Designing a binder for a flavodoxin family protein

The target is a flavodoxin family protein from an uncultured Veillonella species.

Target sequence: MSTIILYSSLTGNTKSVAEAMASVMPEGTPCVPVKEAPANLGDYDTVFLGFWVDRGTANKEATKLIETLTNKHIVFFATLGMYADSDHARESIEKASALLPNKESL

Starting binder: QPWFYLDKGNRRYLMIHESDYPYDADDRRRLAENPDPRPPTEEERRRYRRRRGRPAEVRYNKEKDQYEVVFRDGEGEVIRTIPAEEILRLAQ

Predicted structure:
């Protein structure tokens, strides 16, 4: 199965997470910023998308991509300034996933 | 500090406690009252980088004979350790 890792990062935290995850993936797994997403993005089986939480949802650059993602499998990873097991964290992921054209891809 | 795996059909996600905001807790409180916070200045980004260790790193756990990803907050405290196999499982 083919996998690509995309990230939208402001200060480097989300990028650092993306790179660490890429280092444990099969050799050759692309790990690139959202703005450098390849033209063949739609050909990947699995897309990991990293973003930071901005006021209860994915950051703006990430939301624009999420609204166009139709790949079979989508995995979010998100950085936030609050505890990951909070209602805020859950609500933030739910808002981001609602932007997907097919919510079942997540 | 839970990691959320939603395996409802093809749903999966991870949550990491440490924002990509360049500000400490006092700055974040101040910005939370602003509905549209400004992007950080270059000085704020340098200050944030100076205070932080690596937010994520890979290490080998000899006890479990496995690689792990270690996540740290802005003060360098470990907030989560995830086996590499769990990350690989998300890709499948």
């Amino acid at each position: 199965m083919s996998t690509i890792i995309l990230y939208s990062s402001l200060t480097g935290n989300t990028k650092s997470v993306a790179e660490a995850m890429a280092s444990v993936m099969p050799e050759g797994t692309p790990c690139v910023p959202v703005k450098e997403a390849p033209a063949n993005l739609g050909d990947y089986d699995t897309v990991f998308l990293g973003f930071w939480v901005d006021r209860g949802t994915a950051n703006k650059e990430a939301t624009k991509l999420i609204e166009t993602l139709t790949n079979k499998h989508i995995v979010f990873f998100a950085t936030l300034g609050m505890y990951a097991d909070s209602d805020h964290a859950r609500e933030s992921i739910e808002k981001a996933s609602a932007l997907l054209p097919n919510k079942e891809s997540l | 500090q839970p990691w959320f795996y939603l395996d409802k059909g093809n749903r999966r996600y991870l949550m990491i406690h440490e924002s990509d905001y360049p500000y400490d807790a006092d700055d974040r409180r101040r910005l939370a009252e602003n509905p549209d916070p400004r992007p950080p200045t270059e000085e704020e980004r340098r200050r944030y980088r100076r205070r932080r260790g690596r937010p994520a790193e890979v290490r080998y756990n000899k006890e479990k004979d496995q690689y792990e990803v270690v996540f740290r907050d802005g003060e360098g405290e470990v907030i989560r350790t995830i086996p590499a196999e769990e990350i690989l499982r998300l890709a499948q």

All structures and effects on binding described here are computed predictions, not measurements.

1. Binder M15 lies against target A78, L80, A84, A89 and I93, and binder H17 against M82 and Y83. What happens to predicted binding with M15->L and H17->D? It gets weaker. Leucine keeps most of the hydrophobic patch, but aspartate trades M82 and Y83 for A84, and binder Y48 and P55 let go of target N13. These losses may explain the decline.

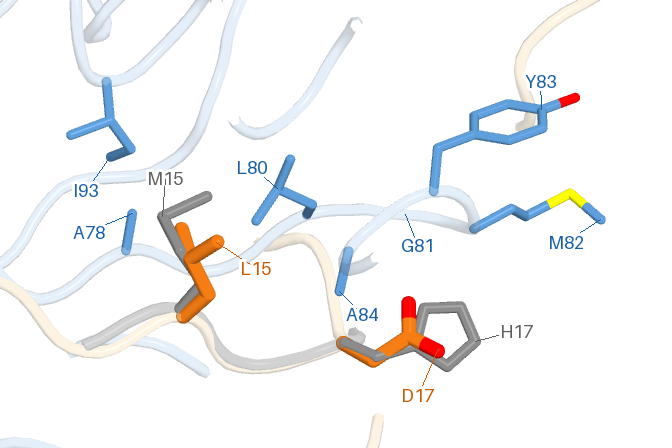
M15->L and H17->D near target L80, M82, Y83 and A84, with old side chains gray, new ones orange and target residues blue. Each close-up shows one of several predicted models, with close polar atoms joined by dashes; a bond that most other predictions lack is treated as absent in the text.

2. Binder M15 covers that same patch, E18 bonds backbone to backbone with target L80, E33 has no steady contact, and V69 grazes target A20 and V24. Would M15->L, E18->H, E33->D and V69->I be a step backward? No, a predicted step forward, and all four enter the working design. L15 and H18 make only light contact, while I69 settles against target A20, M21 and V24. Its extra carbon may fill that hydrophobic surface better, though no substitution is isolated.

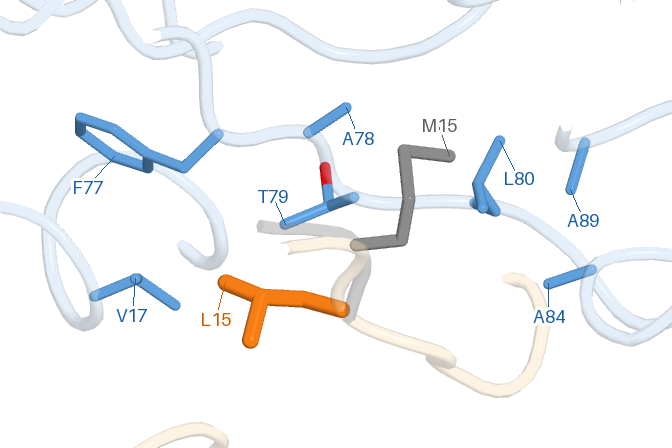
M15->L beside target A78, L80 and A84.

3. Binder W3 has no steady contact, P55 rests on target N13 and S16, and binder A84 on target V24. After W3->Y, P55->H and A84->I, is the binder expected to attach better? No, far less well. It cannot be placed reliably, so its contacts are unknown. Crowding by the larger isoleucine is one possibility.

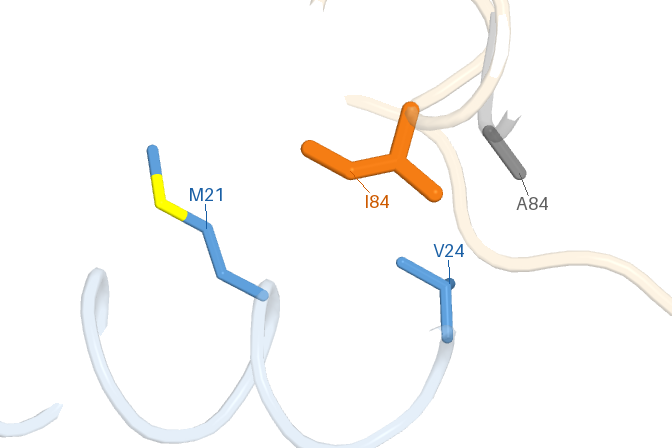
A84->I near target M21 and V24, overlaid on the earlier pose.

4. Binder K8 makes no lasting target contact. Weaker or stronger: the binder with K8->R? Neither, in the prediction, so lysine stays. Arginine forms a salt bridge with target E94 but also approaches the positive R90, so attraction and repulsion may cancel.

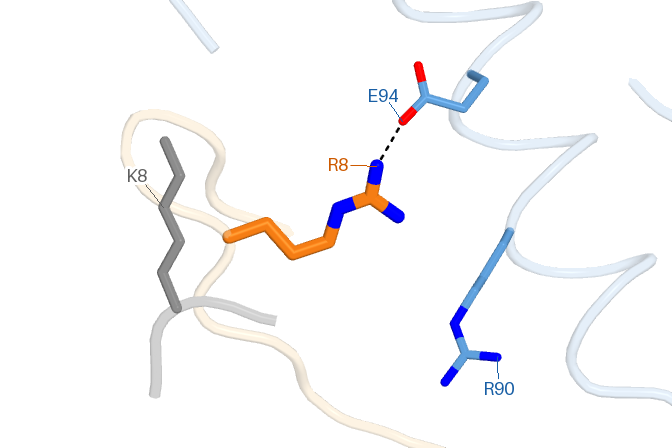
K8->R near target R90 and E94, with the old binder overlaid on the new pose.

5. Binder I16 grazes target L80 and S19 grazes G81, while A91 meets target M25 and F48 and hydrogen-bonds to T46 through its backbone. What do I16->G, S19->F and A91->T do to modelled binding? It is roughly unchanged, and none is kept. The pose shifts, G16 and F19 make only glancing contacts, and T91 gains target T3 while losing the T46 bond, perhaps an even trade.

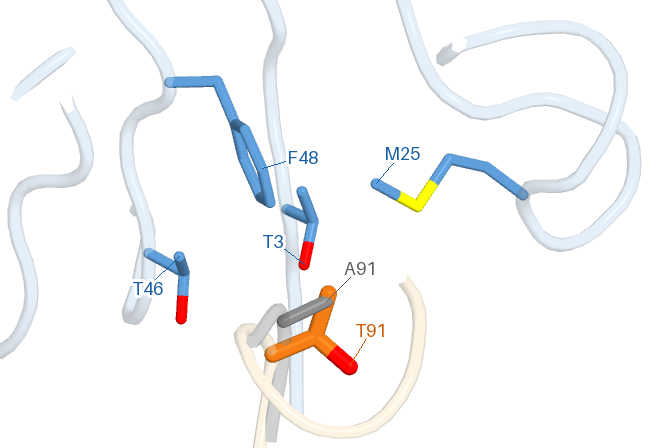
A91->T among target T3, M25, T46 and F48.

6. Binder L14 and L15 brush target A78, with L15 also near L80. Binder R52 hydrogen-bonds to target N13, and P55 touches N13 and S16. Would L14->Y, L15->V, R52->A and P55->L set the binder back? Yes, predicted binding worsens. Y14 pairs with the backbone of target F76 and A78, and V15 and L55 both find contacts. Alanine cannot replace arginine's hydrogen bond, however, and that loss may outweigh the gains.

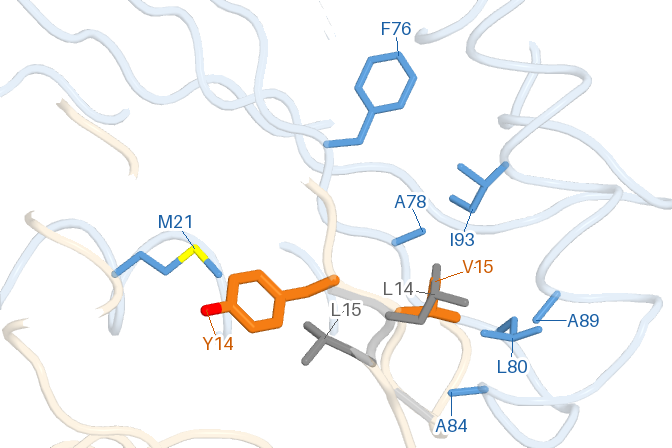
L14->Y and L15->V near target F76, A78, L80 and I93.

7. Binder H17 only skims target L80, G81 and M82. Does H17->D give better predicted attachment? Yes, and it joins the working design. The pose shifts: D17 meets target A84, binder H18 reaches N13, and binder R52 hydrogen-bonds to T11. The shorter side chain may let the binder settle more favorably. This substitution was also in the weaker first candidate, so its value seems to depend on the surrounding sequence.

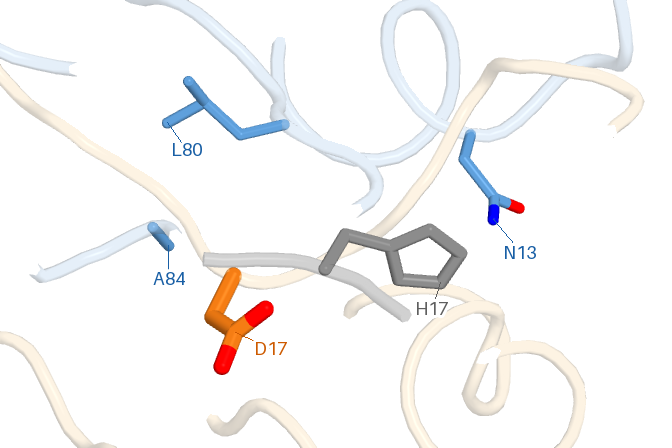
H17->D with target N13, L80 and A84.

8. Binder D36 has no steady contact, and P55 brushes target S16. Weaker or stronger with D36->Y and P55->K? Weaker, by prediction. Y36 finds no partner and K55 leans on S16, while binder R52 loses its hydrogen bonds to target T11 and N13. Proline's rigidity may help hold the neighboring arginine in place.

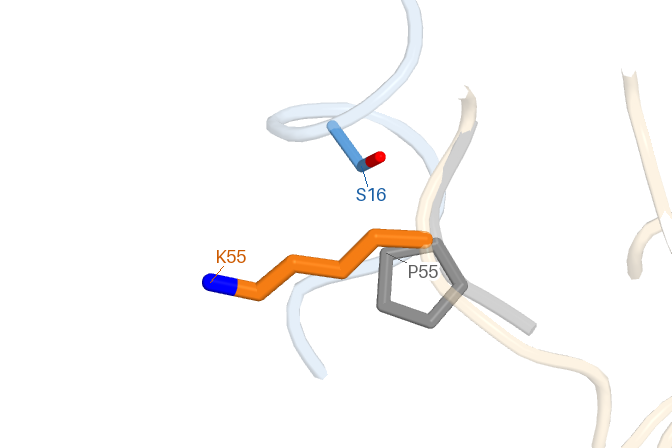
P55->K beside target S16.

9. Binder K8 is free of steady contacts, R12 grazes target L106, and V58 rests on target A20 and V24. What happens with K8->R, R12->K and V58->A? Predicted binding improves, and all three are carried forward. R8 touches target E104, and A58 keeps A20. K12 pairs with the backbone of target I74 and F76, and binder N10 also pairs with I74. Longer strand pairing is a plausible reason, although the credit cannot be divided.

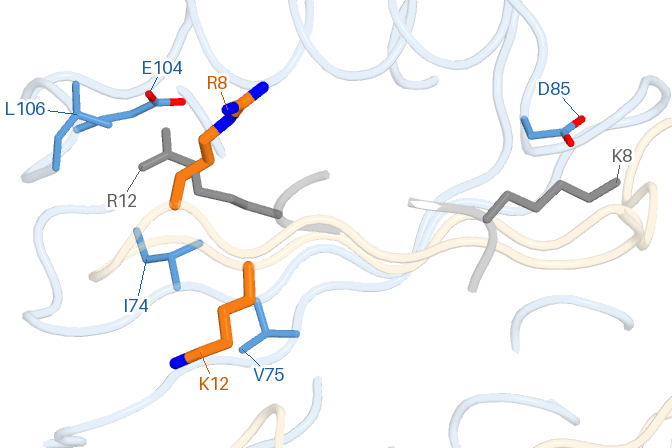
R12->K and K8->R near target I74, V75, E104 and L106.

10. Binder L15 contacts target A84, A89 and I93, and H18 touches N13 and bonds to the L80 backbone. Binder P55 skims target N13 and S16, and I69 meets A20 and M21. Would L15->M, H18->P, P55->L and I69->V be a step backward? Yes, a large predicted one. The pose shifts, M15 loses its hold on the patch, V69 trades target M21 for V24, and the L80 bond at position 18 disappears. Proline has no backbone NH to donate, so it may disrupt the end of the paired strand.

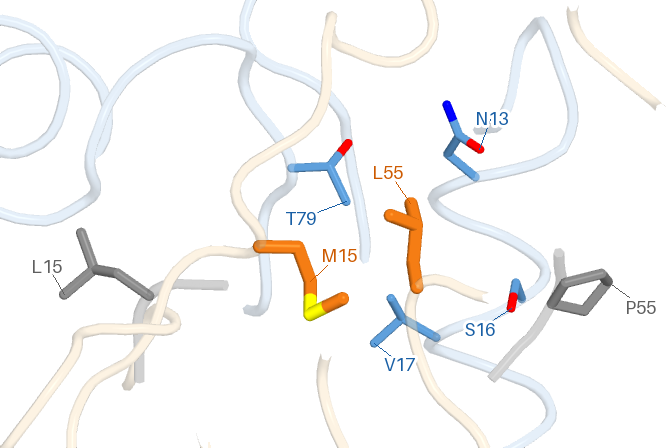
L15->M and P55->L with target N13, S16, V17 and T79, the old binder overlaid on the new pose.

11. Binder F4 just reaches target A84, and Y5 has no steady contact. After F4->V and Y5->L, should the binder attach better? Yes, the prediction improves, and both enter the working design. V4 sits against target A84 and D85, L5 stays off the interface, and binder Y21 gains target L10. The smaller valine may fit more closely, though L5 could contribute through the binder's own fold.

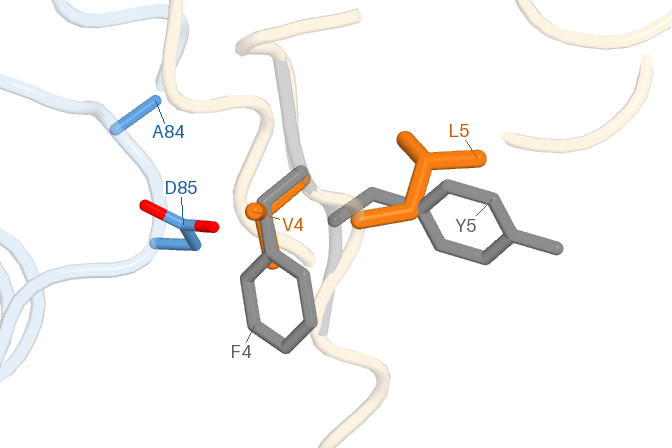
F4->V and Y5->L near target A84 and D85.

12. Binder Y48 now has no lasting target contact. Weaker or stronger with Y48->M? Neither is predicted, and tyrosine stays. Methionine also remains off the target, which probably explains the indifference, despite a new hydrogen bond from binder G53's backbone to target N13.

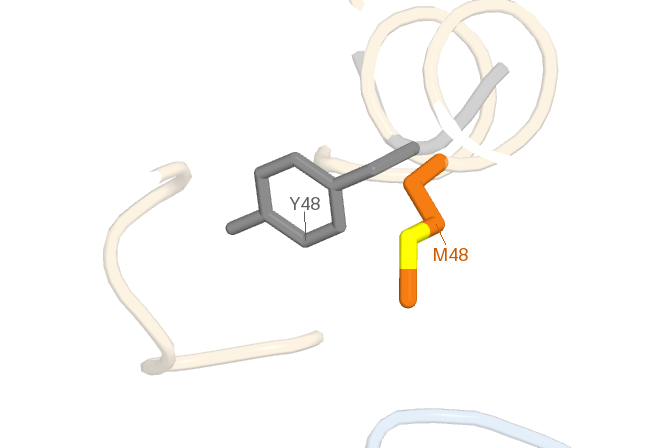
Y48->M, with the old binder overlaid on the new pose and no target residue close enough to draw.

13. Binder K12 pairs with target I74 and F76, and D17 hydrogen-bonds to the backbone of target Y83 and A84. Binder H18 meets target N13 and L80, and A58 touches A20. What follows from K12->R, D17->N, H18->E and A58->V? Predicted binding gets much weaker. R12 keeps the pairing, E18 bonds to target N13, and V58 adds V24. But N17 bonds to target M82 instead of Y83 and A84, and binder S19 and R52 lose bonds too. Aspartate's charged carboxylate may suit that loop's backbone NH groups better than a neutral amide does.

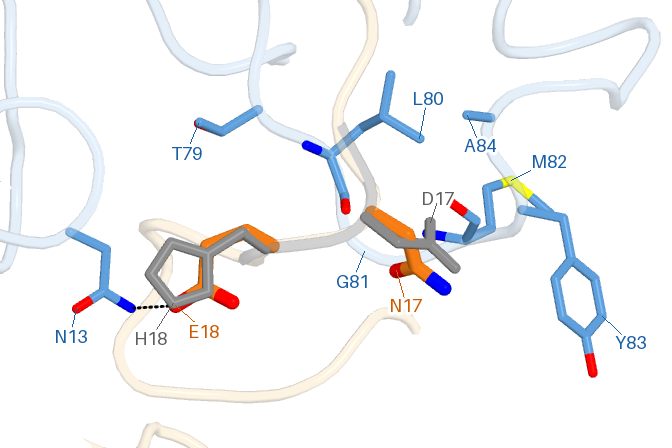
D17->N and H18->E near target N13, M82, Y83 and A84.

14. Binder L14 and I16 pair with the target backbone along F76, A78 and L80, and L14 also touches F77. Binder Y48 has no steady contact, and A58 faces target A20. Would L14->D, I16->V, Y48->I and A58->F be a setback? Yes, a large one in the prediction, with no dependable placement of the binder. Burying a charge beside target F77 could be costly, as could forcing a ring into alanine's space.

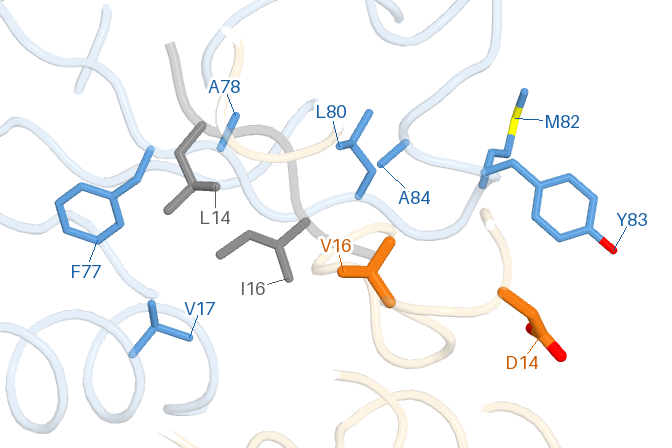
I16->V and L14->D near target V17, F77, A78 and L80, overlaid on the earlier pose.

15. Binder H18 touches target N13 and bonds to L80, A32 has no steady contact, and G53 grazes N13. Is attachment expected to improve after H18->F, A32->G and G53->P? No, it is far poorer. F18 meets target N13 and T79 but loses the L80 bond, G32 brushes D54 and R55, and P53 loses contact. Binder D20 also releases target T14. Proline may distort its loop and glycine loosen its helix, so the cause is uncertain.

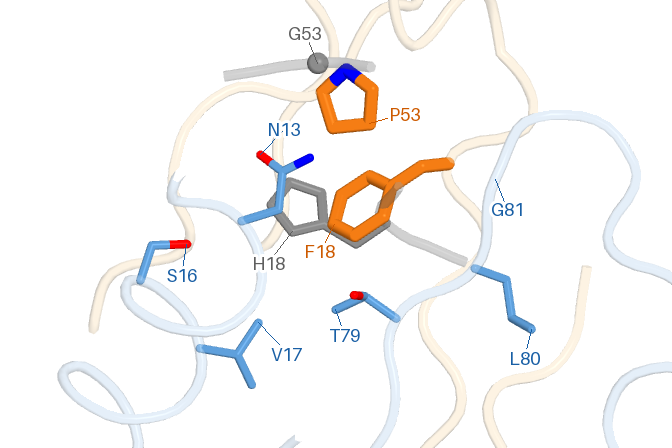
H18->F and G53->P near target N13, T79 and L80.

16. Binder D20 hydrogen-bonds throughout the target's S9 to T14 loop, Y21 lies against target L10 and W52, and R52 bonds to T11 and N13. Weaker or stronger with D20->S, Y21->E and R52->A? Much weaker, as modelled. The pose shifts so that E21 takes over the loop and S20 moves to target L80. The loop apparently attracts a carboxylate, but this arrangement gives up the aromatic ring, the arginine's bonds and binder D17's bonds to target Y83 and A84.

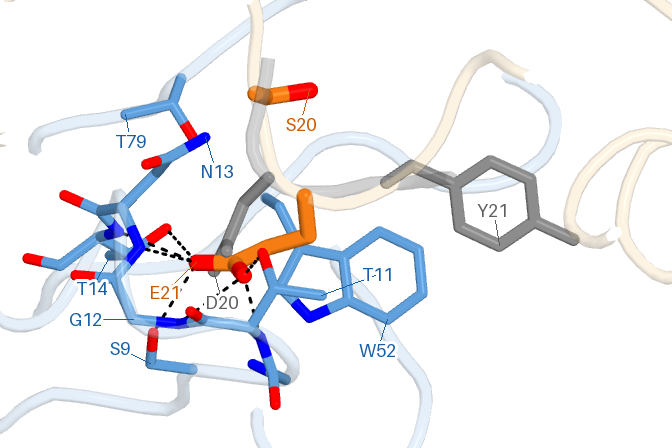
D20->S and Y21->E at the target's S9 to T14 loop and W52.

17. Binder R29 has no steady contact, and P55 skims target N13 and S16. What happens to computed binding with R29->E and P55->K? It falls sharply. E29 finds no partner and K55 only brushes target S16. Binder R51 gains a bond to target G81, but D17 loses Y83 and A84, and Y21 loses L10. The substituted residues' own contacts do not explain so large a drop.

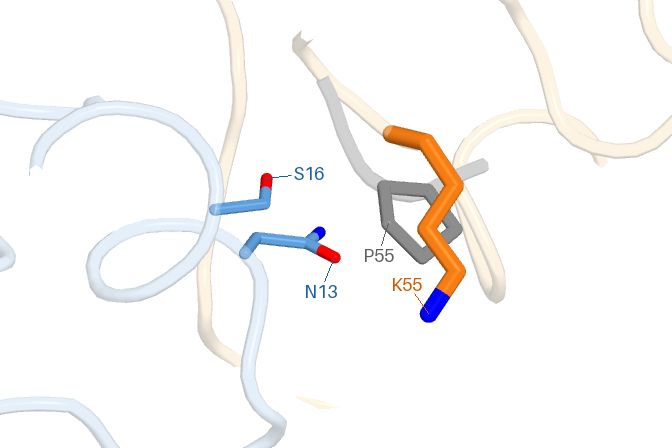
P55->K near target N13 and S16.

The best design is candidate 11, which has a confidently modelled interface and is predicted to bind far better than the start.

Final binder: QPWVLLDRGNRKYLLIDHSDYPYDADDRRRLADNPDPRPPTEEERRRYRRRRGRPAEARYNKEKDQYEIVFRDGEGEVIRTIPAEEILRLAQ

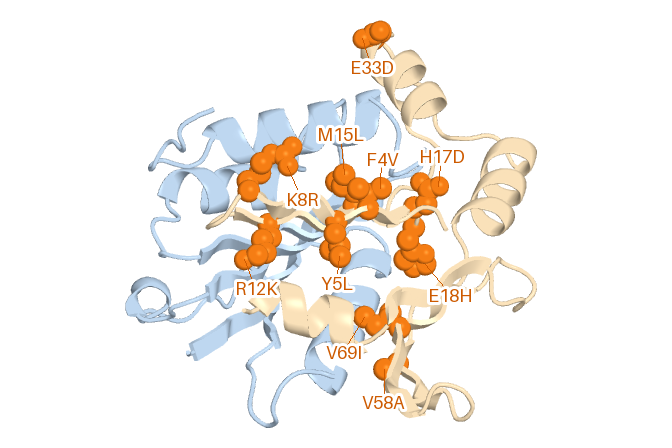
The final complex, with the target pale blue, the binder pale orange and side chains that differ from the start as orange spheres.

The predictions favor a binder whose residues 10 to 19 pair backbone to backbone with the target from I74 to L80. Along this strand, they favor hydrophobic side chains: binder Y13 against target F76 and I93, L14 against F77, and L15 against L80, A84, A89 and I93. Binder I69, I87, L88, L90 and A91 extend the hydrophobic cover over target A20, M21, V24, M25, F48 and V75. Small side chains appear to suit binder positions 4 and 58.

The favored polar anchors are two aspartates, binder D17 at the backbone of target Y83 and A84, and binder D20 in the S9 to T14 loop. Beside that loop, aromatic binder Y21 covers target L10 and W52, and binder R52 hydrogen-bonds to T11 and N13.

The predictions argue against a charge at binder position 14, proline at 18 or 53, bulk at 58 or 84, and replacing D20, R52 or P55. Each of these came with other substitutions, so they are cautions rather than isolated effects.